The starting design is a 73-residue minibinder with three helices, modelled against a lipocalin-like domain-containing protein from Marinospirillum.

Target sequence: MHPKPFLAGAALLLLGTLSSNLHADAGQITGTWQCQQRLHPDPQVIVQLDYEHQFSPNRQFNLGGSLQAEFAGNQLLYRFRGDGDWSIENGHLLIETRNSEFRPDNATAQQFHDLGILKADQFNNAQSSDRFEILQLTNRDLHLKHTRENFITRCKRG

Starting design: DEKVELLFPMLKLGFIMDADGGDDAEELKEKYTEILRKEGINDEELIEEMFEKIEEAYRRFRAKYGYFSSSRQ

Here is the predicted structure of the unmutated complex.
Amino acid sequence: MHPKPFLAGAALLLLGTLSSNLHADAGQITGTWQCQQRLHPDPQVIVQLDYEHQFSPNRQFNLGGSLQAEFAGNQLLYRFRGDGDWSIENGHLLIETRNSEFRPDNATAQQFHDLGILKADQFNNAQSSDRFEILQLTNRDLHLKHTRENFITRCKRG
Amino acid sequence: DEKVELLFPMLKLGFIMDADGGDDAEELKEKYTEILRKEGINDEELIEEMFEKIEEAYRRFRAKYGYFSSSRQ
């Protein structure tokens, strides 16, 4: 006669998973981080992102910063921001972007945007879901590896 | 011409980012070819050569950074 053990077991699993793991990891992430990412999509092209990523205790985030692309003696500058929800699952940081803005920040970038090249919607103008492996997390350092695109972002608290 | 020198690297970067994000490569070529033509670049041999180089750059990008996009299928 085991009709009750199944229901009790399910309730215990639900409570255990919700209460213990998420808060500990979330407490370490919460706060403000200065993040940097550098890509070389081609030997003659350098893309640098510099941004502030704020993680709130209520599982919301805000970020904002700049993208600089350098190629063939030219420089493109863009500004971006985003907000949405974050969570931690098994050493991964999950980012659900609800709102985003990406816009030209110099004349060259504006010219290409007007031509339809590298438009804002090509660079995360839509809602997105991103998963990062947490490579390092200390009081000062947060290093993330994007699981799909295989790039690394390095952040320092402050 | 000065415009070609500026446009080519930007089309290369745009192609790499969108194709890695799952966009269809043939549709991207059509889209970017229309942009080139609107800017007065209509030489079919030049356009074809540009995309040969762009596609080679995309293959190098994938070898360097990896991917799990639908473009691999």

Helix 1 supplies much of the contact. Its P9, M10 and L11 lie against a largely nonpolar surface formed by target F71, A72, F112 and I117, while its D18 hydrogen-bonds to target Q122. From helix 2, I35 and E39 rest on target I117 and L115. Binder I16, F61 and Y65 gather around the target stretch from L39 to P41, and binder K12 and R60 both form salt bridges to target D42. Two pairs of like charges sit close together: binder D20 with target E149, and binder K31 with target K119.

Nothing here is measured; every structure and effect is a prediction. Each step is compared with the baseline, the best design up to that point.

The first step pairs S69P with R72K, which renders the binder neither more nor less potent in predicted binding. Both positions lie in the binder's C-terminal tail, and neither original residue holds a steady contact. The proline only grazes target R148 and the lysine finds no partner, so the starting design remains the baseline.

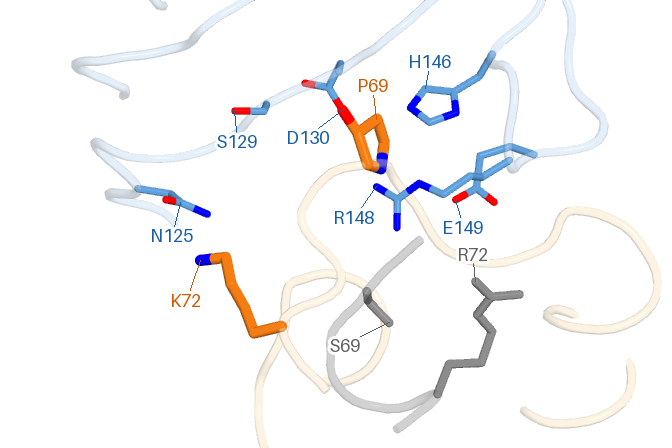
S69P and R72K near target R148 and E149, with the old binder laid onto the new pose; old side chains are gray, new ones orange and target residues blue. Each close-up shows one of several predicted models, with close polar atoms joined by dashes; a bond that most other predictions lack is treated as absent in the text.

For the L6I variant, predicted affinity stays level. The leucine, early in helix 1, brushes target Q111, and its branched isomer makes no lasting contact. Leucine stays, although it appears to contribute little.

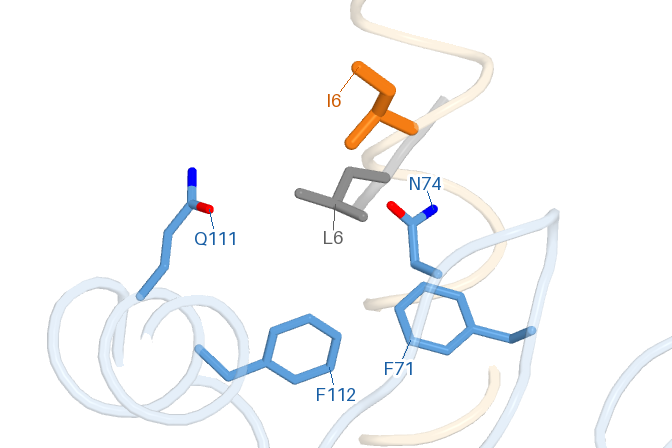
L6I beside target F71, N74, Q111 and F112.

Checked in silico, F68M looks like a wash. This tail position has no steady hold on the target with either an aromatic ring or a flexible thioether, and the baseline is unchanged.

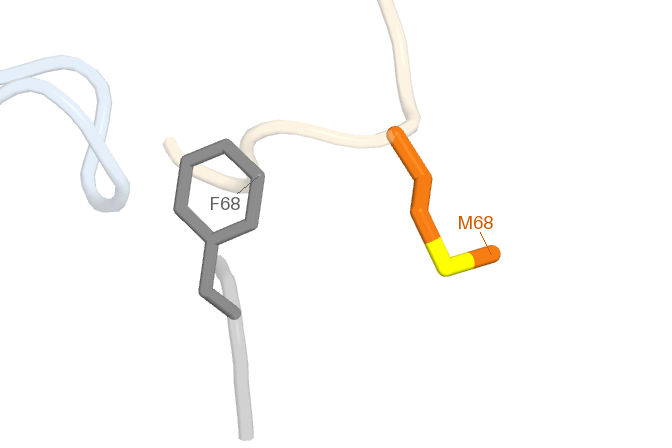
F68M, with the old binder laid onto the new pose and no target residue near enough to draw.

For L7R, predicted binding is much lower. The helix 1 leucine touches target L115 only lightly, yet with arginine the complex has no reliable pose. A long, charged side chain may be poorly accommodated beside this nonpolar patch, or it may disturb the binder's own packing. The substitution is dropped.

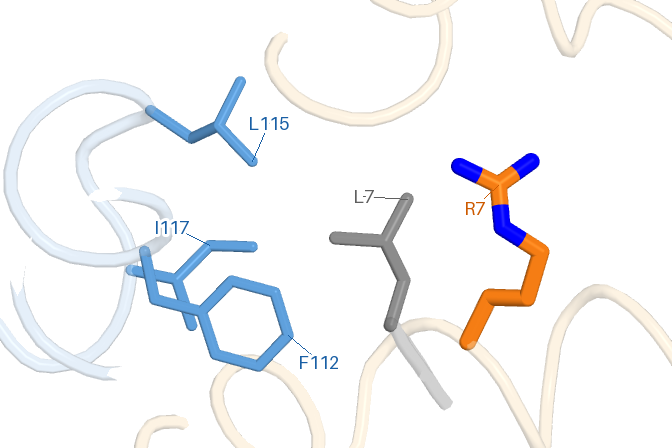
L7R near target F112, L115 and I117, with the variant laid onto the earlier design's pose.

G14W renders the binder far less potent in predicted binding. The glycine sits on helix 1, just touching target L118, and the tryptophan variant cannot be placed with confidence. Glycine lets a helix approach another surface closely, so the likely explanation is that an indole ring has no room here. Glycine is retained.

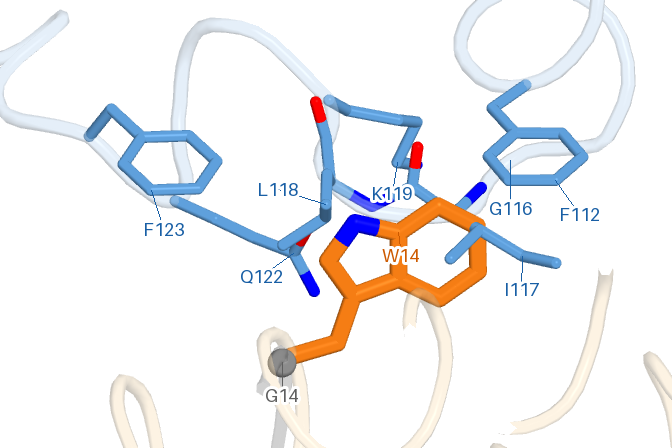
G14W among target F112, I117, L118 and F123, with the variant laid onto the earlier design's pose.

For the variant carrying K12R and L13M, predicted affinity falls. In the baseline, K12 packs and pairs with target D42, while its helix 1 neighbor L13 skims target V47 and A69. Both substitutions are conservative, preserving a positive charge and a nonpolar chain, but the resulting pose is uncertain. Shape may matter as well as chemical class, though the loss cannot be assigned to either change. Neither is kept.

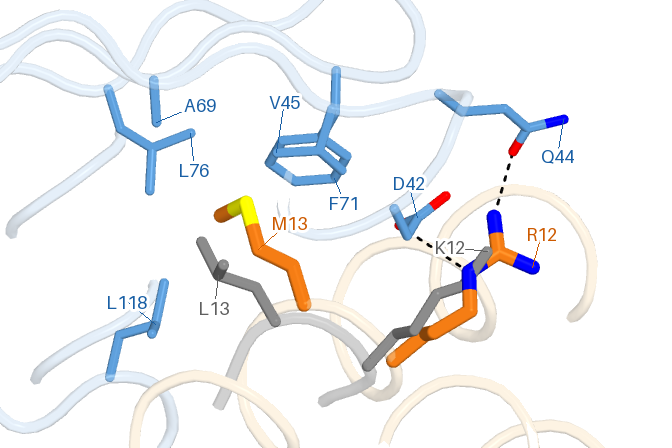
K12R and L13M near target D42, V45, A69, F71 and L76.

Checked in silico, D18R with G21S looks like an upgrade. Near the end of helix 1, D18 had hydrogen-bonded to target Q122 and G21 had no steady contact. The arginine now bonds to the backbone of target G116 and I117 and lies against L118, while the serine packs on target F123. Arginine suits such a site because its tip donates hydrogen bonds to carbonyls and its stem can cover a nonpolar neighbor. Elsewhere, binder M10 gains packing on target I117, and binder Y32 bonds to that residue's backbone. The pair shares the credit and enters the baseline.

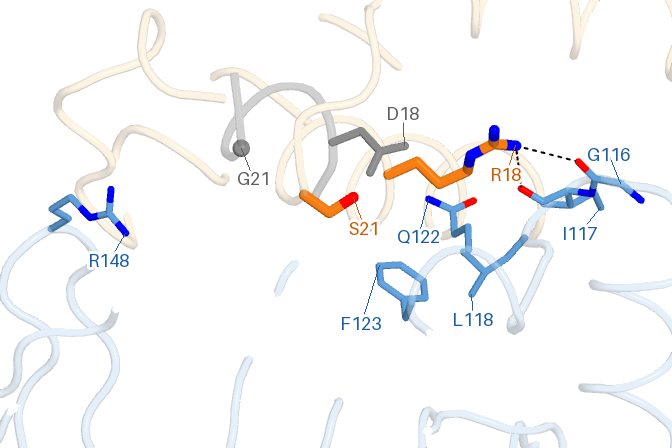
D18R and G21S with target G116, I117, L118, Q122 and F123.

For Y67E, predicted binding is steady. The tyrosine, just beyond helix 3, has only glancing contact with target R148 and E149. Glutamate might in principle pair with the arginine, but it forms no stable interaction, and tyrosine stays.

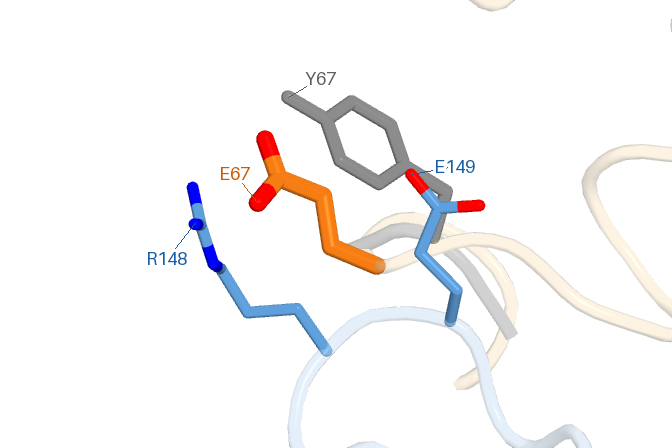
Y67E beside target R148 and E149.

Together, K12H and R18V render the binder much less potent in predicted binding. Histidine is shorter than lysine and mostly uncharged at neutral pH, making it a poorer partner for target D42. Valine's side chain cannot supply the bonds that arginine makes to the backbone of target G116 and I117. With both sites altered, no dependable pose emerges, and the pair is discarded.

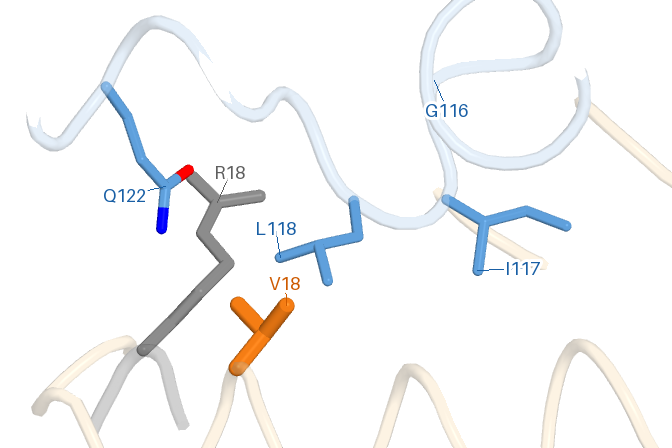
R18V near target G116, I117, L118 and Q122.

For the R18T variant, predicted affinity stays level. Threonine gives up both backbone hydrogen bonds but still packs on target L118. The pose shifts, and binder L13 gains contact with target F112, which may compensate. Arginine remains in the baseline, but its charge and reach are evidently not essential at this position.

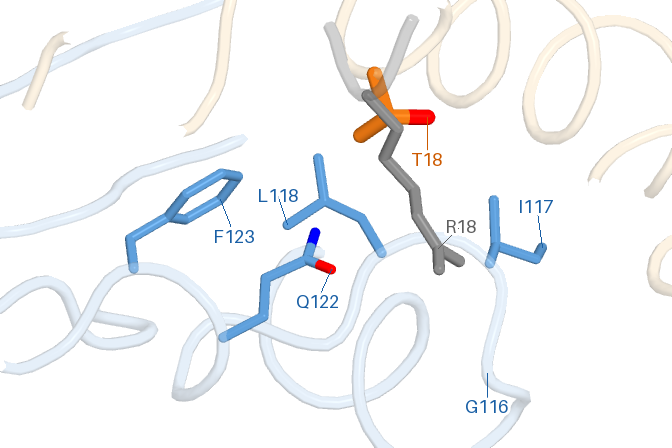
R18T near target G116, I117, L118, Q122 and F123.

Checked in silico on its own, K12H looks like a downgrade. Histidine still rests against target D42, but the salt bridge is gone. New packing of binder L13 on target L76 and binder M17 on target F102 does not make up the difference, suggesting that the ion pair matters. The drop is smaller than with K12H and R18V combined, so valine probably added to that loss. Lysine is kept.

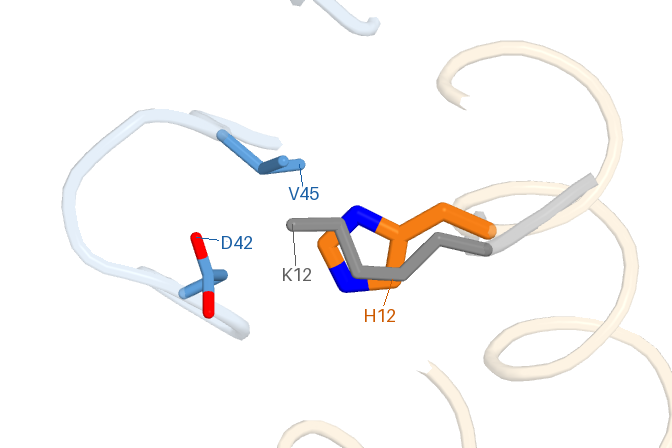
K12H beside target D42 and V45.

For L6Y with K31Q, predicted binding is higher. In the current baseline, L6 barely reaches target N74, whereas the longer tyrosine uses its hydroxyl-bearing side chain to hydrogen-bond to target Q111. Position 31, on helix 2, has no steady contact before or after, although glutamine removes a positive charge that lay near target K119 in the starting design. Binder R18 loses its bond to target G116. The tyrosine offers the more visible explanation, but the two effects are not separated. Both substitutions join the baseline.

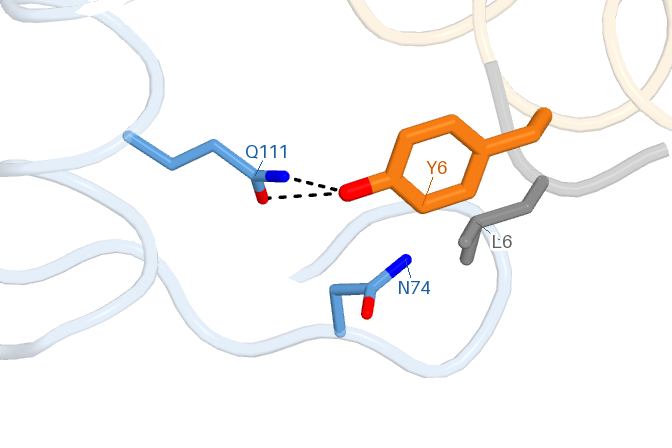
L6Y with target N74 and Q111.

P9E renders the binder more potent in predicted binding. Glutamate packs on target F71 and A72 just as proline did, and it makes no salt bridge. The pose shifts, however, and binder Y6 trades its hydrogen bond to target Q111 for packing on target F71, A72 and N74. Proline lacks a backbone amide hydrogen and tends to distort helices, so replacing it may let helix 1 settle with the tyrosine ring better seated. P9E is carried forward.

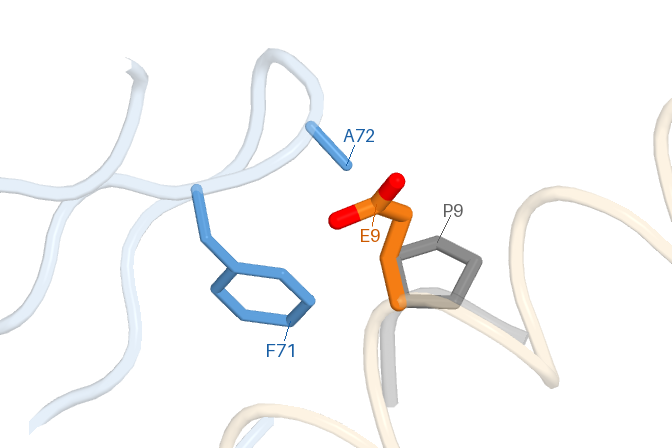
P9E against target F71 and A72.

For the variant with R72K alone, predicted affinity stays level. Exchanging one positive side chain for another leaves this tail position without a steady target partner, and the baseline stands.

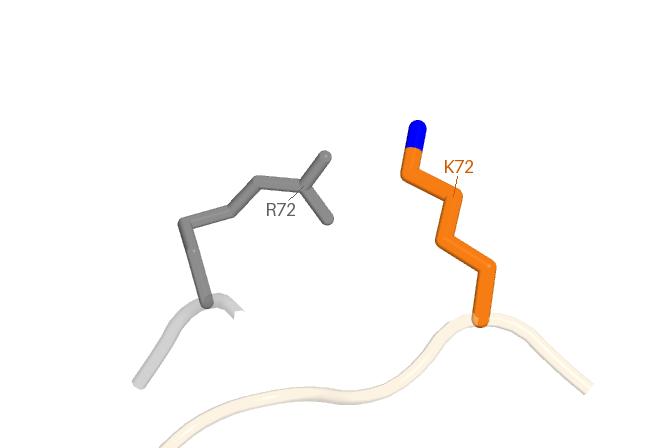
R72K, with the old binder laid onto the new pose and no target residue within drawing range.

Checked in silico, L7R with K64Y looks like a downgrade. Binder L7 lightly touches target L115 and I117, and the arginine is similarly marginal against target Q111 and L115. On helix 3, K64 skims target H40 and N150, while the tyrosine variant makes a backbone hydrogen bond with N150. The contacts do not explain the loss. L7R is the likelier cause, given its effect on the starting design, but K64Y is untested alone. Both are dropped.

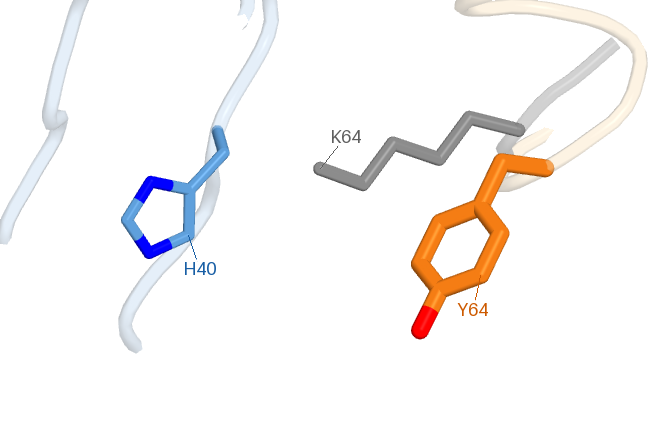
K64Y beside target H40.

For S71K, predicted binding is steady. Lysine adds length and charge to the binder's tail, but it engages the target no more than serine does and is not adopted.

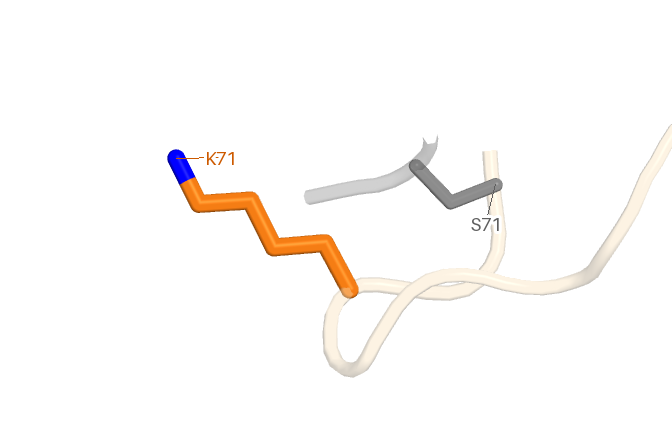
S71K, with the old binder laid onto the new pose and no target residue close enough to show.

Q73N renders the binder neither more nor less potent in predicted binding. It shortens the C-terminal side chain by one methylene, and neither amide has a steady target contact. Glutamine stays.

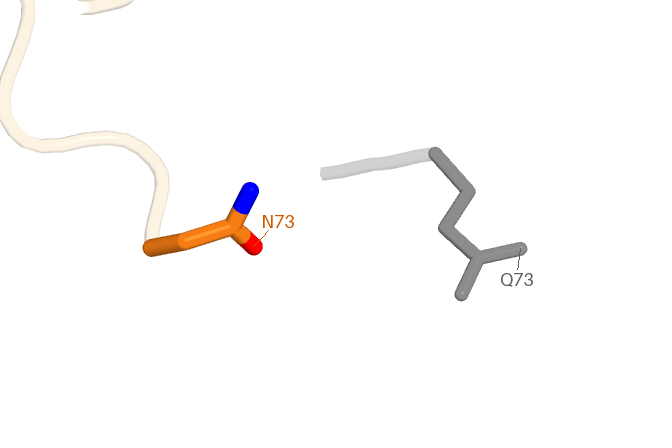
Q73N, with the old binder laid onto the new pose and no target residue near enough to draw.

For the F68W variant, predicted affinity stays level. As with methionine earlier, the replacement finds no lasting contact from this part of the tail. A larger ring seems to offer nothing without a surface to cover, so the baseline keeps phenylalanine.

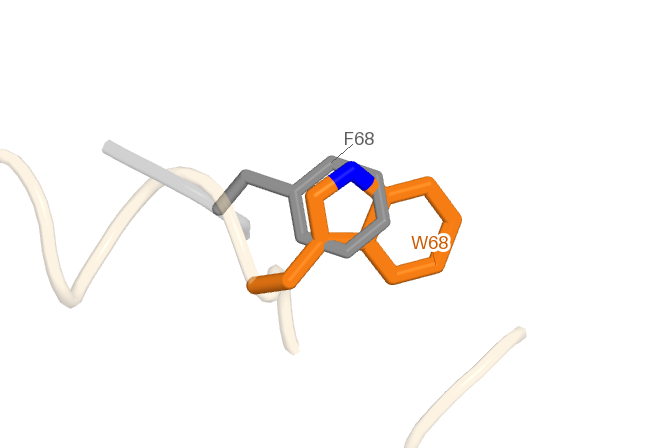
F68W, with no target residue within drawing range.

Checked in silico, Y6L with R18D looks like a large downgrade. Both positions return to their starting residues. Leucine only grazes target F71, A72 and N74, where the tyrosine ring had packed. Aspartate still lies on target L118, but it hydrogen-bonds to that residue's backbone instead of I117's. Binder Y32 and I35 also lose their hydrogen bond and packing with target I117. Weakening both ends of helix 1 and the support from helix 2 plausibly explains the drop, though each reversion's share is unknown. Neither is kept.

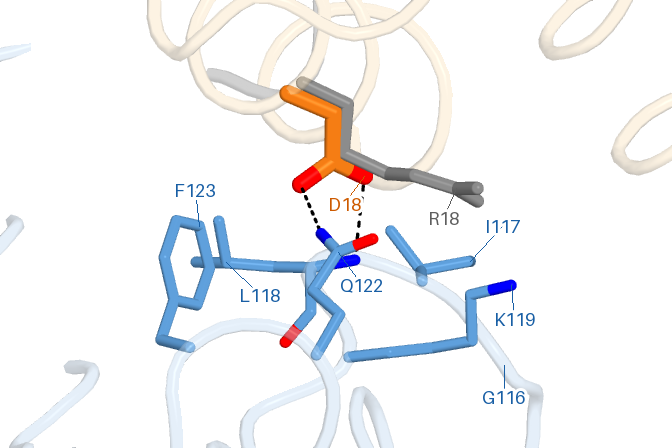
R18D near target G116, I117, L118, K119 and Q122.

The best design overall therefore carries L6Y, P9E, D18R, G21S and K31Q. Its predicted binding is far better than that of the start, and its interface is modelled with confidence.

Final design: DEKVEYLFEMLKLGFIMRADSGDDAEELKEQYTEILRKEGINDEELIEEMFEKIEEAYRRFRAKYGYFSSSRQ

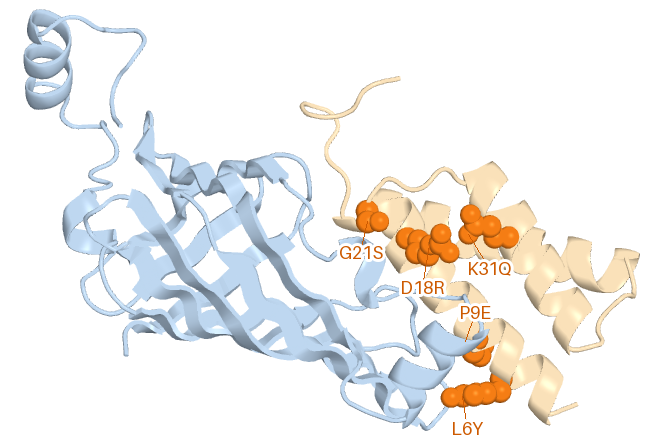
The whole final complex, with the target pale blue, the binder pale orange and side chains that differ from the start as orange spheres.

For this target, the predictions favor a helix that covers the nonpolar surface around target F71, F112, I117 and L118. On the binder, that means tyrosine at 6, a helix-compatible residue such as glutamate at 9, and nonpolar side chains at 10, 11, 13 and 17. Position 18 does comparably well with arginine or threonine against target L118, and serine at 21 reaches target F123. Binder Y32 and I35 support this patch through a backbone hydrogen bond and packing at target I117.

On the other side of the site, the predictions favor lysine at binder position 12, sharing target D42 with binder R60. Binder I16, F61 and Y65 cover target L39 to P41, with the two aromatics also reaching target F151, although these positions were never varied.

The predictions argue against arginine at binder position 7, a bulky residue at 14, histidine at 12, and leucine at 6 combined with aspartate at 18. The tail from position 68 onward tolerates every substitution tried, but none improves predicted binding.